Engineer: The target is Ribonuclease HI: MSKYIAYTDGGCQNTSVYGEGGSAYLIIHKREVVKTASKGFLYTTSNRMEMLAIISAVCSVPEGSDLIVYSDSKYAINVFSGIWKPKKNRDLIIKYNERVKTLSSVYFRWIKGHNGDKYNELVDSMCTNSINEIVQLHNLPNDRFKKVKVQLSFKFN

The starting nanobody, numbered sequentially along its chain, is: QVQLVESGGGPVEAGGSLRLSCAASGRTSNIFDMAWFRQAPGKEREFLSVLWLNVGITSIADSVKGRFTMSRDPAKITVYLQMNGLKPEDTAVYYCAAVRFNRYTDFRSPDGYNDWGQGTQVTVSS

Predicted structure:
């Protein structure tokens, strides 16, 4: 059986001067979660974290697999599908294009954030927890936010 | 710190059933997931099941799928392993484990878990 499903999520604290973000994915095979992964980062963006989550999921499935990727990032989906050709994030676009060649197919499904889908909720929580972990690991100060009105949580979580 | 205490093990005849419990205490608000492992004599710890507490999703190892089910008490941080159709090869010490921070490399690996219970012995006679 070569069919896999990925749920991916990425986010970043837009107002933090440290740019803490997280990237997470989970892999489903034969109706079971078979892999989960997440990692925190500093000095990043939401778009980069969403893209990294998809790349990581592509890398985690066997060569020759058919993969369906769920993401709530229209940016990442449109960029990786070739519909959008941005000047930014080209290092990740190149990496994705190289890695996707190992698969038989990749199909994207957009999913609305916070729609009650439990897999999307799980990957959302993995992402949030990885951000919290890197904040704690680096002892980031509580007064790290810019003086503008911005939500403290991820917009899609 | 989190303390985990397993219970419900013991001797059982082949084909029988047992329900293991794992009660978590201490700083339980930090627990991300809880899992069951087992270790037979002379073998490595084997992953059985995981439950992600916030969403109630479980995953179960192929070797016990259809016989073992993991669940939780909705009112407290207690997870269960219902074991049906027990076989002599299920004889092992059964361990409960928890992850307090999301530091996944592989939820099937014992190395990813921060806290462990003392274990409870299950002995299945033929």
């Amino acid at each position: 059986m070569s069919k896999y499903i990925a749920y991916t999520d990425g986010g970043c604290q837009n107002t933090s001067v440290y740019g803490e973000g997280g990237s997470a994915y989970l892999i489903i095979h034969k109706r079971e979660v078979v892999k989960t992964a997440s990692k925190g980062f500093l000095y990043t963006t939401s778009n980069r974290m969403e893209m990294l989550a998809i790349i990581s999921a592509v890398c985690s499935v066997p060569e020759g697999s058919d993969l369906i990727v769920y993401s709530d990032s229209k940016y990442a989906i449109n960029v990786f599908s070739g519909i959008w050709k941005p000047k930014k994030n080209r290092d990740l676009i190149i990496k994705y294009n190289e890695r996707v060649k190992t698969l038989s197919s990749v199909y994207f499904r957009w999913i609305k954030g916070h729609n009650g889908d439990k897999y999307n909720e799980l990957v959302d929580s993995m992402c949030t927890n990885s951000i919290n972990e890197i904040v704690q690991l680096h002892n980031l100060p509580n007064d790290r936010f810019k003086k503008v009105k911005v939500q403290l949580s991820f917009k899609f979580n | 710190q989190v303390q985990l205490v397993e219970s419900g093990g013991g001797p059982v005849e082949a084909g029988g059933s047992l329900r293991l419990s794992c009660a978590a205490s201490g700083r339980t608000s930090n627990i991300f997931d809880m899992a069951w492992f087992r270790q037979a004599p002379g073998k490595e710890r084997e992953f059985l099941s995981v439950l992600w507490l916030n969403v109630g999703i479980t995953s179960i190892a192929d070797s016990v799928k259809g016989r073992f089910t993991m669940s939780r008490d909705p009112a407290k941080i207690t997870v269960y392993l219902q074991m049906n159709g027990l076989k002599p090869e299920d004889t092992a010490v059964y361990y409960c484990a928890a992850v307090r921070f999301n530091r996944y490399t592989d939820f099937r690996s014992p190395d990813g878990y921060n806290d462990w219970g003392q274990g409870t012995q299950v002995t299945v006679s033929s």

Analyst: Every structure and change in binding here is predicted, not measured.

Engineer: The first design is N102->K + Y104->E, in the binder's CDR3. N102 hydrogen-bonds to the target's S38 and M126 backbone and rests against M126 and N129, while Y104 lies on target T36 and M126. Would this variant improve on the start?

Analyst: Yes, it's a predicted improvement, and it becomes the incumbent. K102 makes a backbone hydrogen bond with target N129, and E104 forms a salt bridge with target K39. The charge pair may outweigh the lost packing, though neither mutation is tested alone.

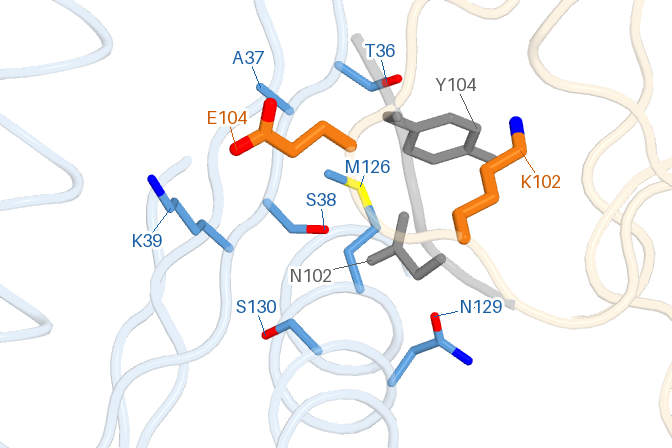
N102->K + Y104->E near target S38, K39, M126 and N129, with old side chains gray, new ones orange and target residues blue. The close-ups each come from a single predicted structure, whose polar contacts are dashed; the text goes by what most predictions agree on, which may be fewer bonds.

Engineer: Binder V55 has a backbone hydrogen bond to target K118 and touches E121 and L122, while binder R103 grazes target S38. Is V55->D + R103->Y harmful or helpful?

Analyst: Very harmful, by prediction. The binder can't be placed reliably, so its new contacts are unknown. An aspartate would plausibly be uncomfortable between the target's acidic E121 and nonpolar L122.

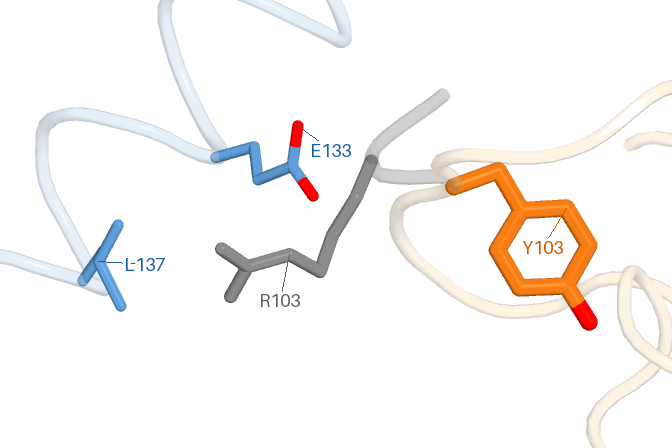
R103->Y overlaid on the earlier pose, with target E133 and L137.

Engineer: Binder S59 hydrogen-bonds to target E32 and the V33 backbone. Does S59->K + R103->Y, again replacing the arginine beside target S38, leave binding unchanged?

Analyst: No, predicted binding drops sharply, with no dependable pose. Lysine may be too long to reproduce serine's hydrogen bonds, but the tyrosine shared with the previous design could also be responsible.

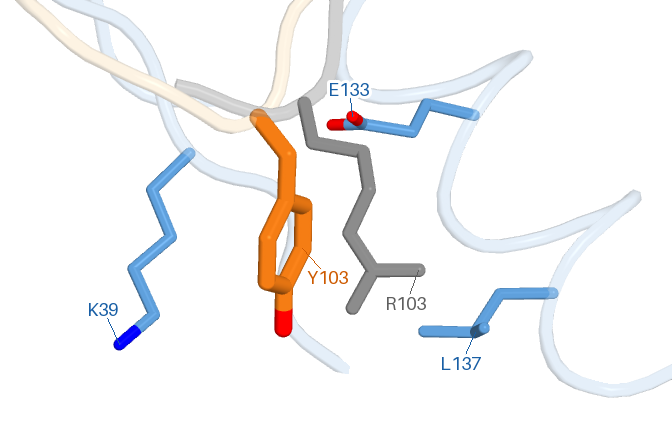
R103->Y with target K39, E133 and L137.

Engineer: In CDR3, F101 leans on target E133, and F107 lies along the target strand from V33 to T36. Would swapping the incumbent for F101->K + F107->Y improve our hit?

Analyst: No, a large setback is predicted. K101 finds no stable partner. Y107 keeps the strand packing and adds hydrogen bonds to the backbone of target V33, V34 and K35, so the contacts don't readily explain such a loss.

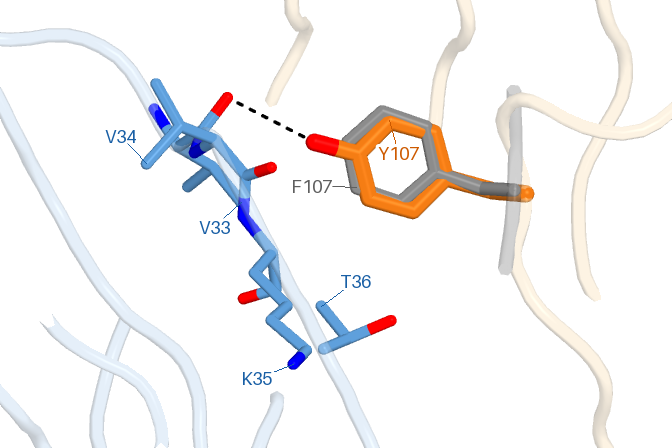
F107->Y beside target V33 through T36.

Engineer: F101->I + E104->R replaces the ring on target E133 and the salt bridge to target K39. Does that help or harm the complex?

Analyst: Neither; it's computed to be roughly neutral, so the incumbent stays. I101 makes a backbone hydrogen bond with target N129, R104 brushes target E133, and binder K102 settles against target S38, S130 and E133. Those gains may offset the lost salt bridge.

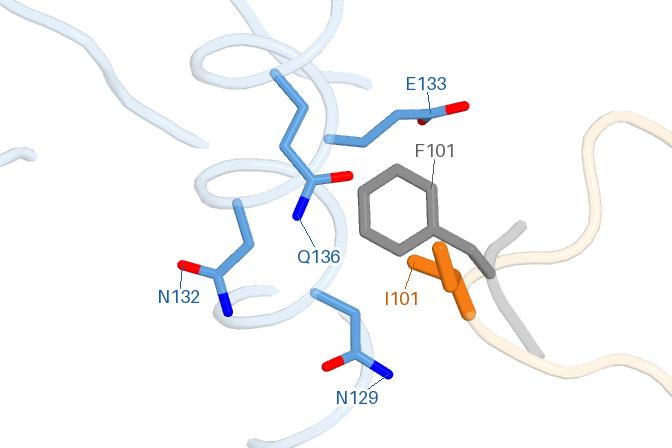
F101->I with target N129, N132, E133 and Q136.

Engineer: S59->V + F107->N removes the hydroxyl bonded to target E32 and V33, and the ring covering V33 to T36. Does binding stay the same?

Analyst: No, modelled binding falls steeply, and the pose is uncertain. Valine's side chain can't hydrogen-bond and asparagine offers little nonpolar surface, so two holds on one strand may weaken together.

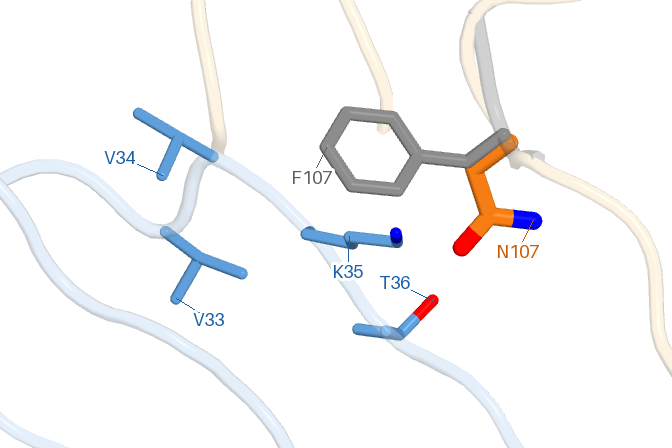
F107->N superimposed on the earlier pose, with target V33 through T36.

Engineer: Binder W52 contacts target V33, T36 and L122, and binder E104 pairs with target K39. Would W52->H + E104->I be a step up?

Analyst: No, it's predicted to be far worse, with no trustworthy placement. Tryptophan spans the target's strand and helix, and the smaller, more polar histidine probably can't. The lost charge pair may contribute too.

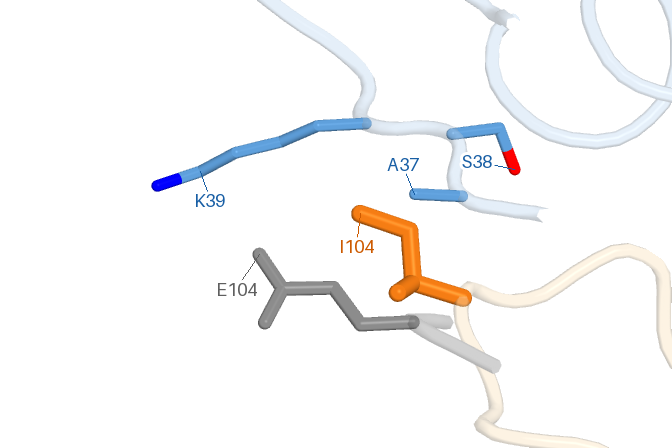
E104->I laid onto the earlier pose, with target A37, S38 and K39.

Engineer: F101->G + F107->A strips away the rings resting on target E133 and on V33 to T36. Is that harmful or helpful?

Analyst: Neither, in the prediction, and the incumbent is kept. G101 skims target N129, and A107 has a backbone hydrogen bond with target T36. Binder S59, K65 and D106 gain contacts with target V33, K30 and K35, respectively, which may compensate. Neither ring appears indispensable here.

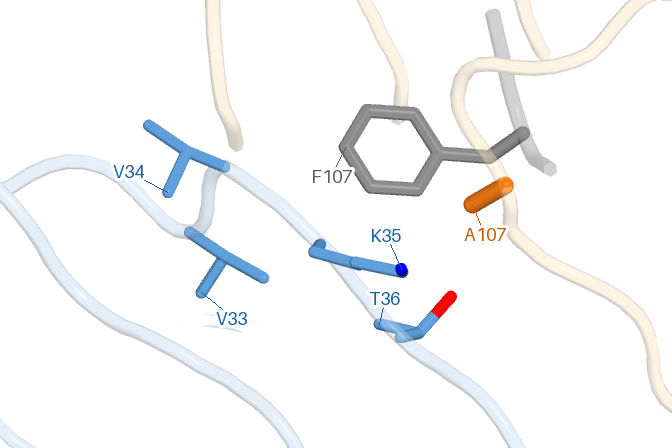
F107->A beside target V33 through T36.

Engineer: In CDR1, F32 sits on the target helix at L122, S125 and M126, while binder R100 just reaches target N129. Does F32->I + R100->F leave binding unchanged?

Analyst: No, expected binding goes down. I32 only grazes target N129, and F100 makes no lasting contact. A branched side chain may cover that helix face less well than a flat ring.

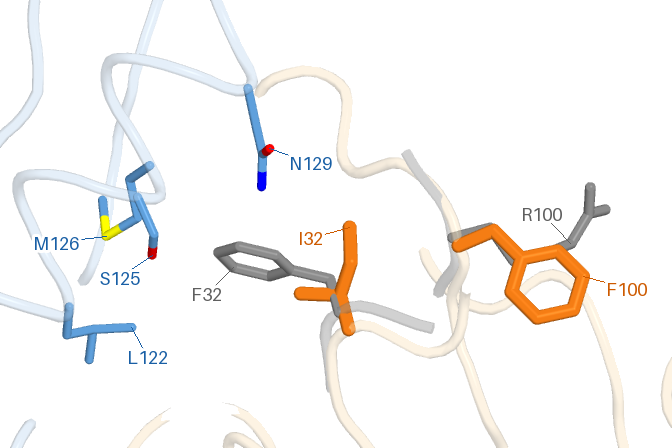
F32->I + R100->F with target L122, S125, M126 and N129.

Engineer: F32->Y + R100->Y changes the same helix contact and the same light touch on target N129. Would it beat the incumbent?

Analyst: No, it's a predicted setback. Neither tyrosine holds a steady contact, although binder K102 gains a backbone hydrogen bond with target E133. The largely nonpolar patch may disfavor an added hydroxyl, but both designs also lose R100, so the cause is unresolved.

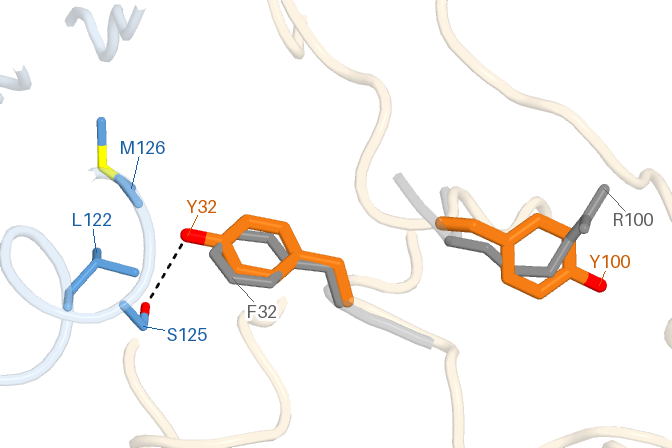
F32->Y + R100->Y with target L122, S125 and M126.

Engineer: V55->T + F107->W alters the valine by target K118, E121 and L122, and the ring along target V33 to T36. Does it help or hurt?

Analyst: It's predicted to hurt. T55 still touches target E121 and L122 but loses the K118 hydrogen bond. W107 hydrogen-bonds to target T36 but leaves K35, and binder F32 loses target L122. The bulkier ring or the more polar threonine may shift how the binder sits.

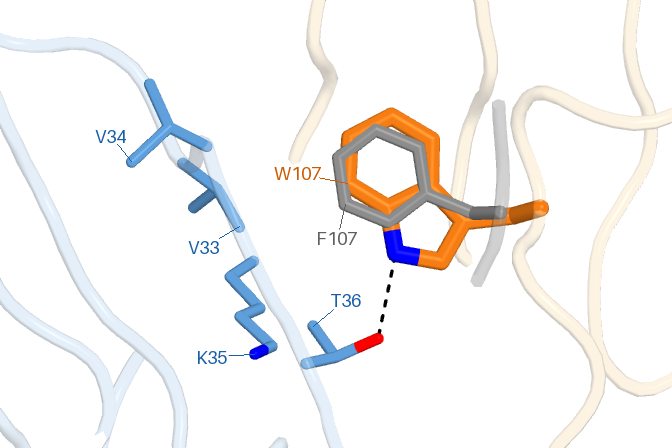
F107->W beside target V33 through T36.

Engineer: In CDR2, I57 nestles against target K118, Y119 and L122, and S59 bonds to target E32 and V33. Is binding unaffected by I57->T + S59->G?

Analyst: No, computed binding is far weaker, and no clear pose emerges. Threonine offers less nonpolar surface and glycine has no hydroxyl, so the loop probably loosens on both helix and strand.

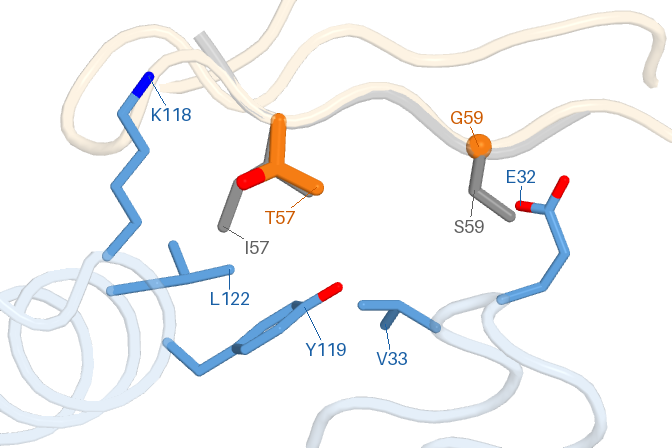
I57->T + S59->G overlaid on the earlier pose, with target E32, V33, K118, Y119 and L122.

Engineer: Binder N30 has no steady contact with the target, and binder R103 only brushes target S38. Would switching to N30->S + R103->G improve our hit?

Analyst: Yes, a large predicted improvement makes this the incumbent. S30 still makes no steady contact, but G103 forms a backbone-to-backbone hydrogen bond with target S38. Binder F101 gains packing against target M126, binder S59 against target V33, and binder K65 bonds to the target's K30 backbone. Glycine's small size and flexibility probably let CDR3 approach the strand, though S30's share isn't isolated.

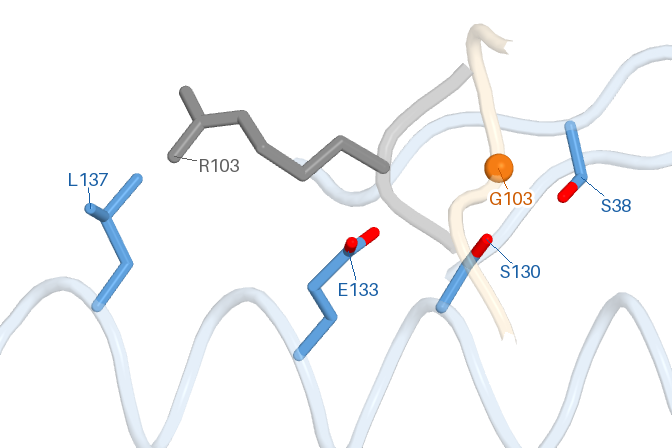
R103->G with target S38, S130, E133 and L137.

Engineer: Binder F101 now rests on target M126, N129 and S130, and binder F107 still covers target V33 to T36. Is F101->Y + F107->Y helpful or harmful?

Analyst: Strongly harmful, as modelled. Y101 moves to target N129 and E133, while Y107 bonds to the backbone of target V33 and V34 but stops packing against V33. The binder also loses its hydrogen bonds to target K118 and K30, and S59's packing on target V33. Accommodating the hydroxyls may displace it. Both designs containing Y107 fare very poorly, but both also change position 101.

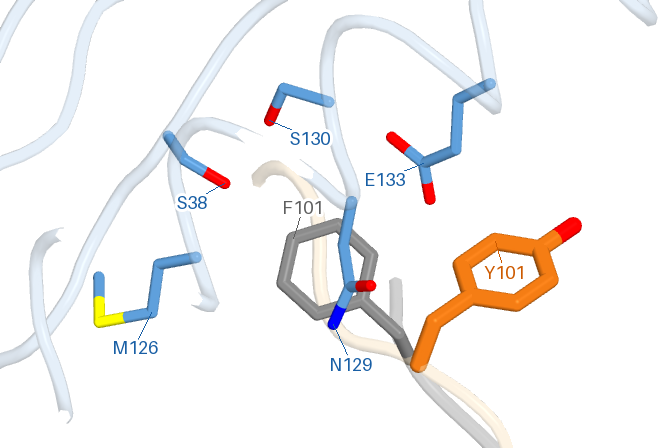
F101->Y with target S38, M126, N129, S130 and E133.

Engineer: I57->T + F101->S replaces the side chain on target K118, Y119 and L122 and the one on M126, N129 and S130. Does binding hold level?

Analyst: No, it's predicted to fall a long way, leaving the pose unresolved. Small polar groups likely can't replace the nonpolar packing at these two points along the helix.

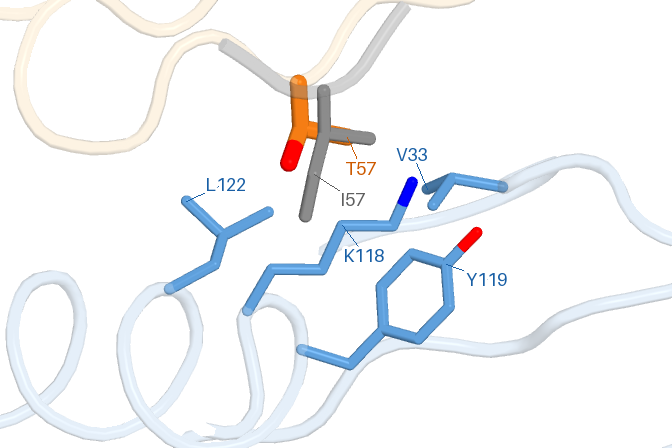
I57->T with target V33, K118, Y119 and L122.

Engineer: Binder I57 has those same helix contacts, and binder S59 now touches target V33 and bonds to its backbone. Would I57->D + S59->I improve on the incumbent?

Analyst: No, the prediction is a major setback, without a reliable pose. Aspartate would presumably bury a charge against target Y119 and L122, while isoleucine adds bulk and removes the hydroxyl facing the strand.

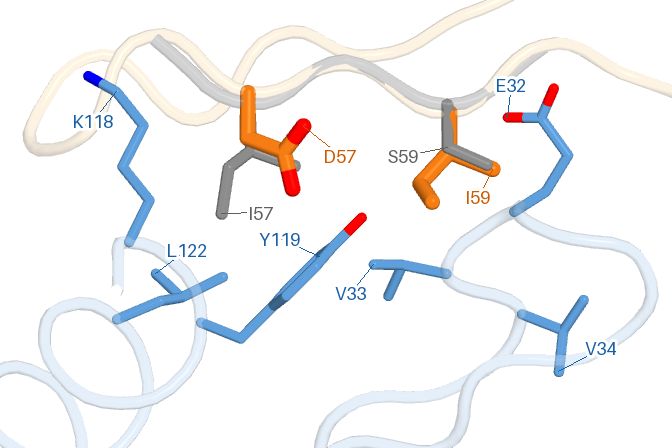
I57->D + S59->I superimposed on the earlier pose, with target E32, V33, K118, Y119 and L122.

Engineer: Binder W52 bridges target V33, T36 and L122, and binder N54 hydrogen-bonds to target S125. Does W52->L + N54->S harm or help the complex?

Analyst: It's expected to do severe harm, and the binder's position is too uncertain to assign contacts. Leucine, like histidine, may be too small to span the site, and serine may fall short of target S125.

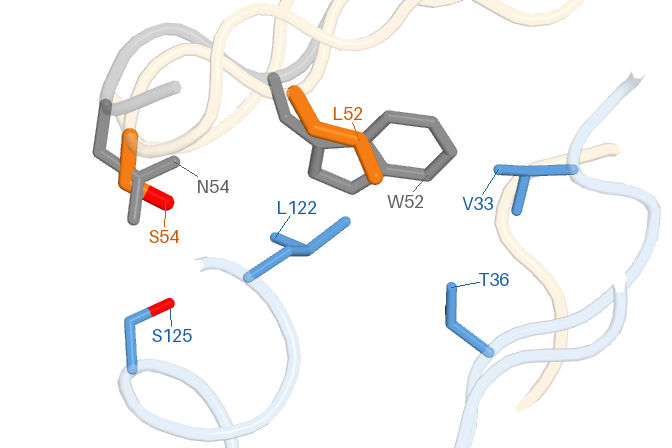
W52->L + N54->S laid onto the earlier pose, with target V33, T36, L122 and S125.

Engineer: Which design comes out best overall?

Analyst: The one carrying N30->S + N102->K + R103->G + Y104->E, which has a confidently modelled interface and is predicted to bind far better than the start: QVQLVESGGGPVEAGGSLRLSCAASGRTSSIFDMAWFRQAPGKEREFLSVLWLNVGITSIADSVKGRFTMSRDPAKITVYLQMNGLKPEDTAVYYCAAVRFKGETDFRSPDGYNDWGQGTQVTVSS

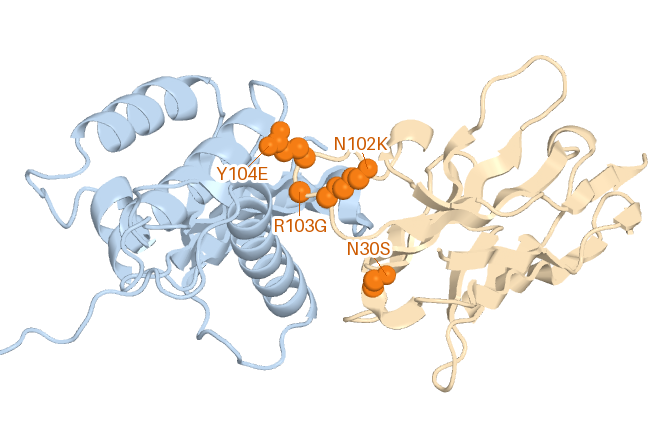
The final complex, with the target pale blue, the binder pale orange and side chains that differ from the start as orange spheres.

Engineer: What does this target want from a binder?

Analyst: The predictions favor nonpolar packing along the target helix from K118 to S130, supplied by binder F32, V55, I57 and F101, with the large W52 ring bridging to the strand. They favor short hydrogen-bonding side chains at binder N54 and S59, facing target S125 and V33, and the best design keeps binder K65 paired with target E32. In CDR3, they favor glycine at 103, whose backbone meets target S38, alongside K102 and an apparently replaceable E104 near target K39.

Phenylalanine suits binder position 107, where alanine is tolerated in one pairing, but tyrosine, tryptophan and asparagine appear only in losing designs. The predictions also discourage shrinking W52, making V55 or I57 polar, or replacing S59 or the F32 and R100 pair. Because every design changes two residues, each single-position preference remains an inference.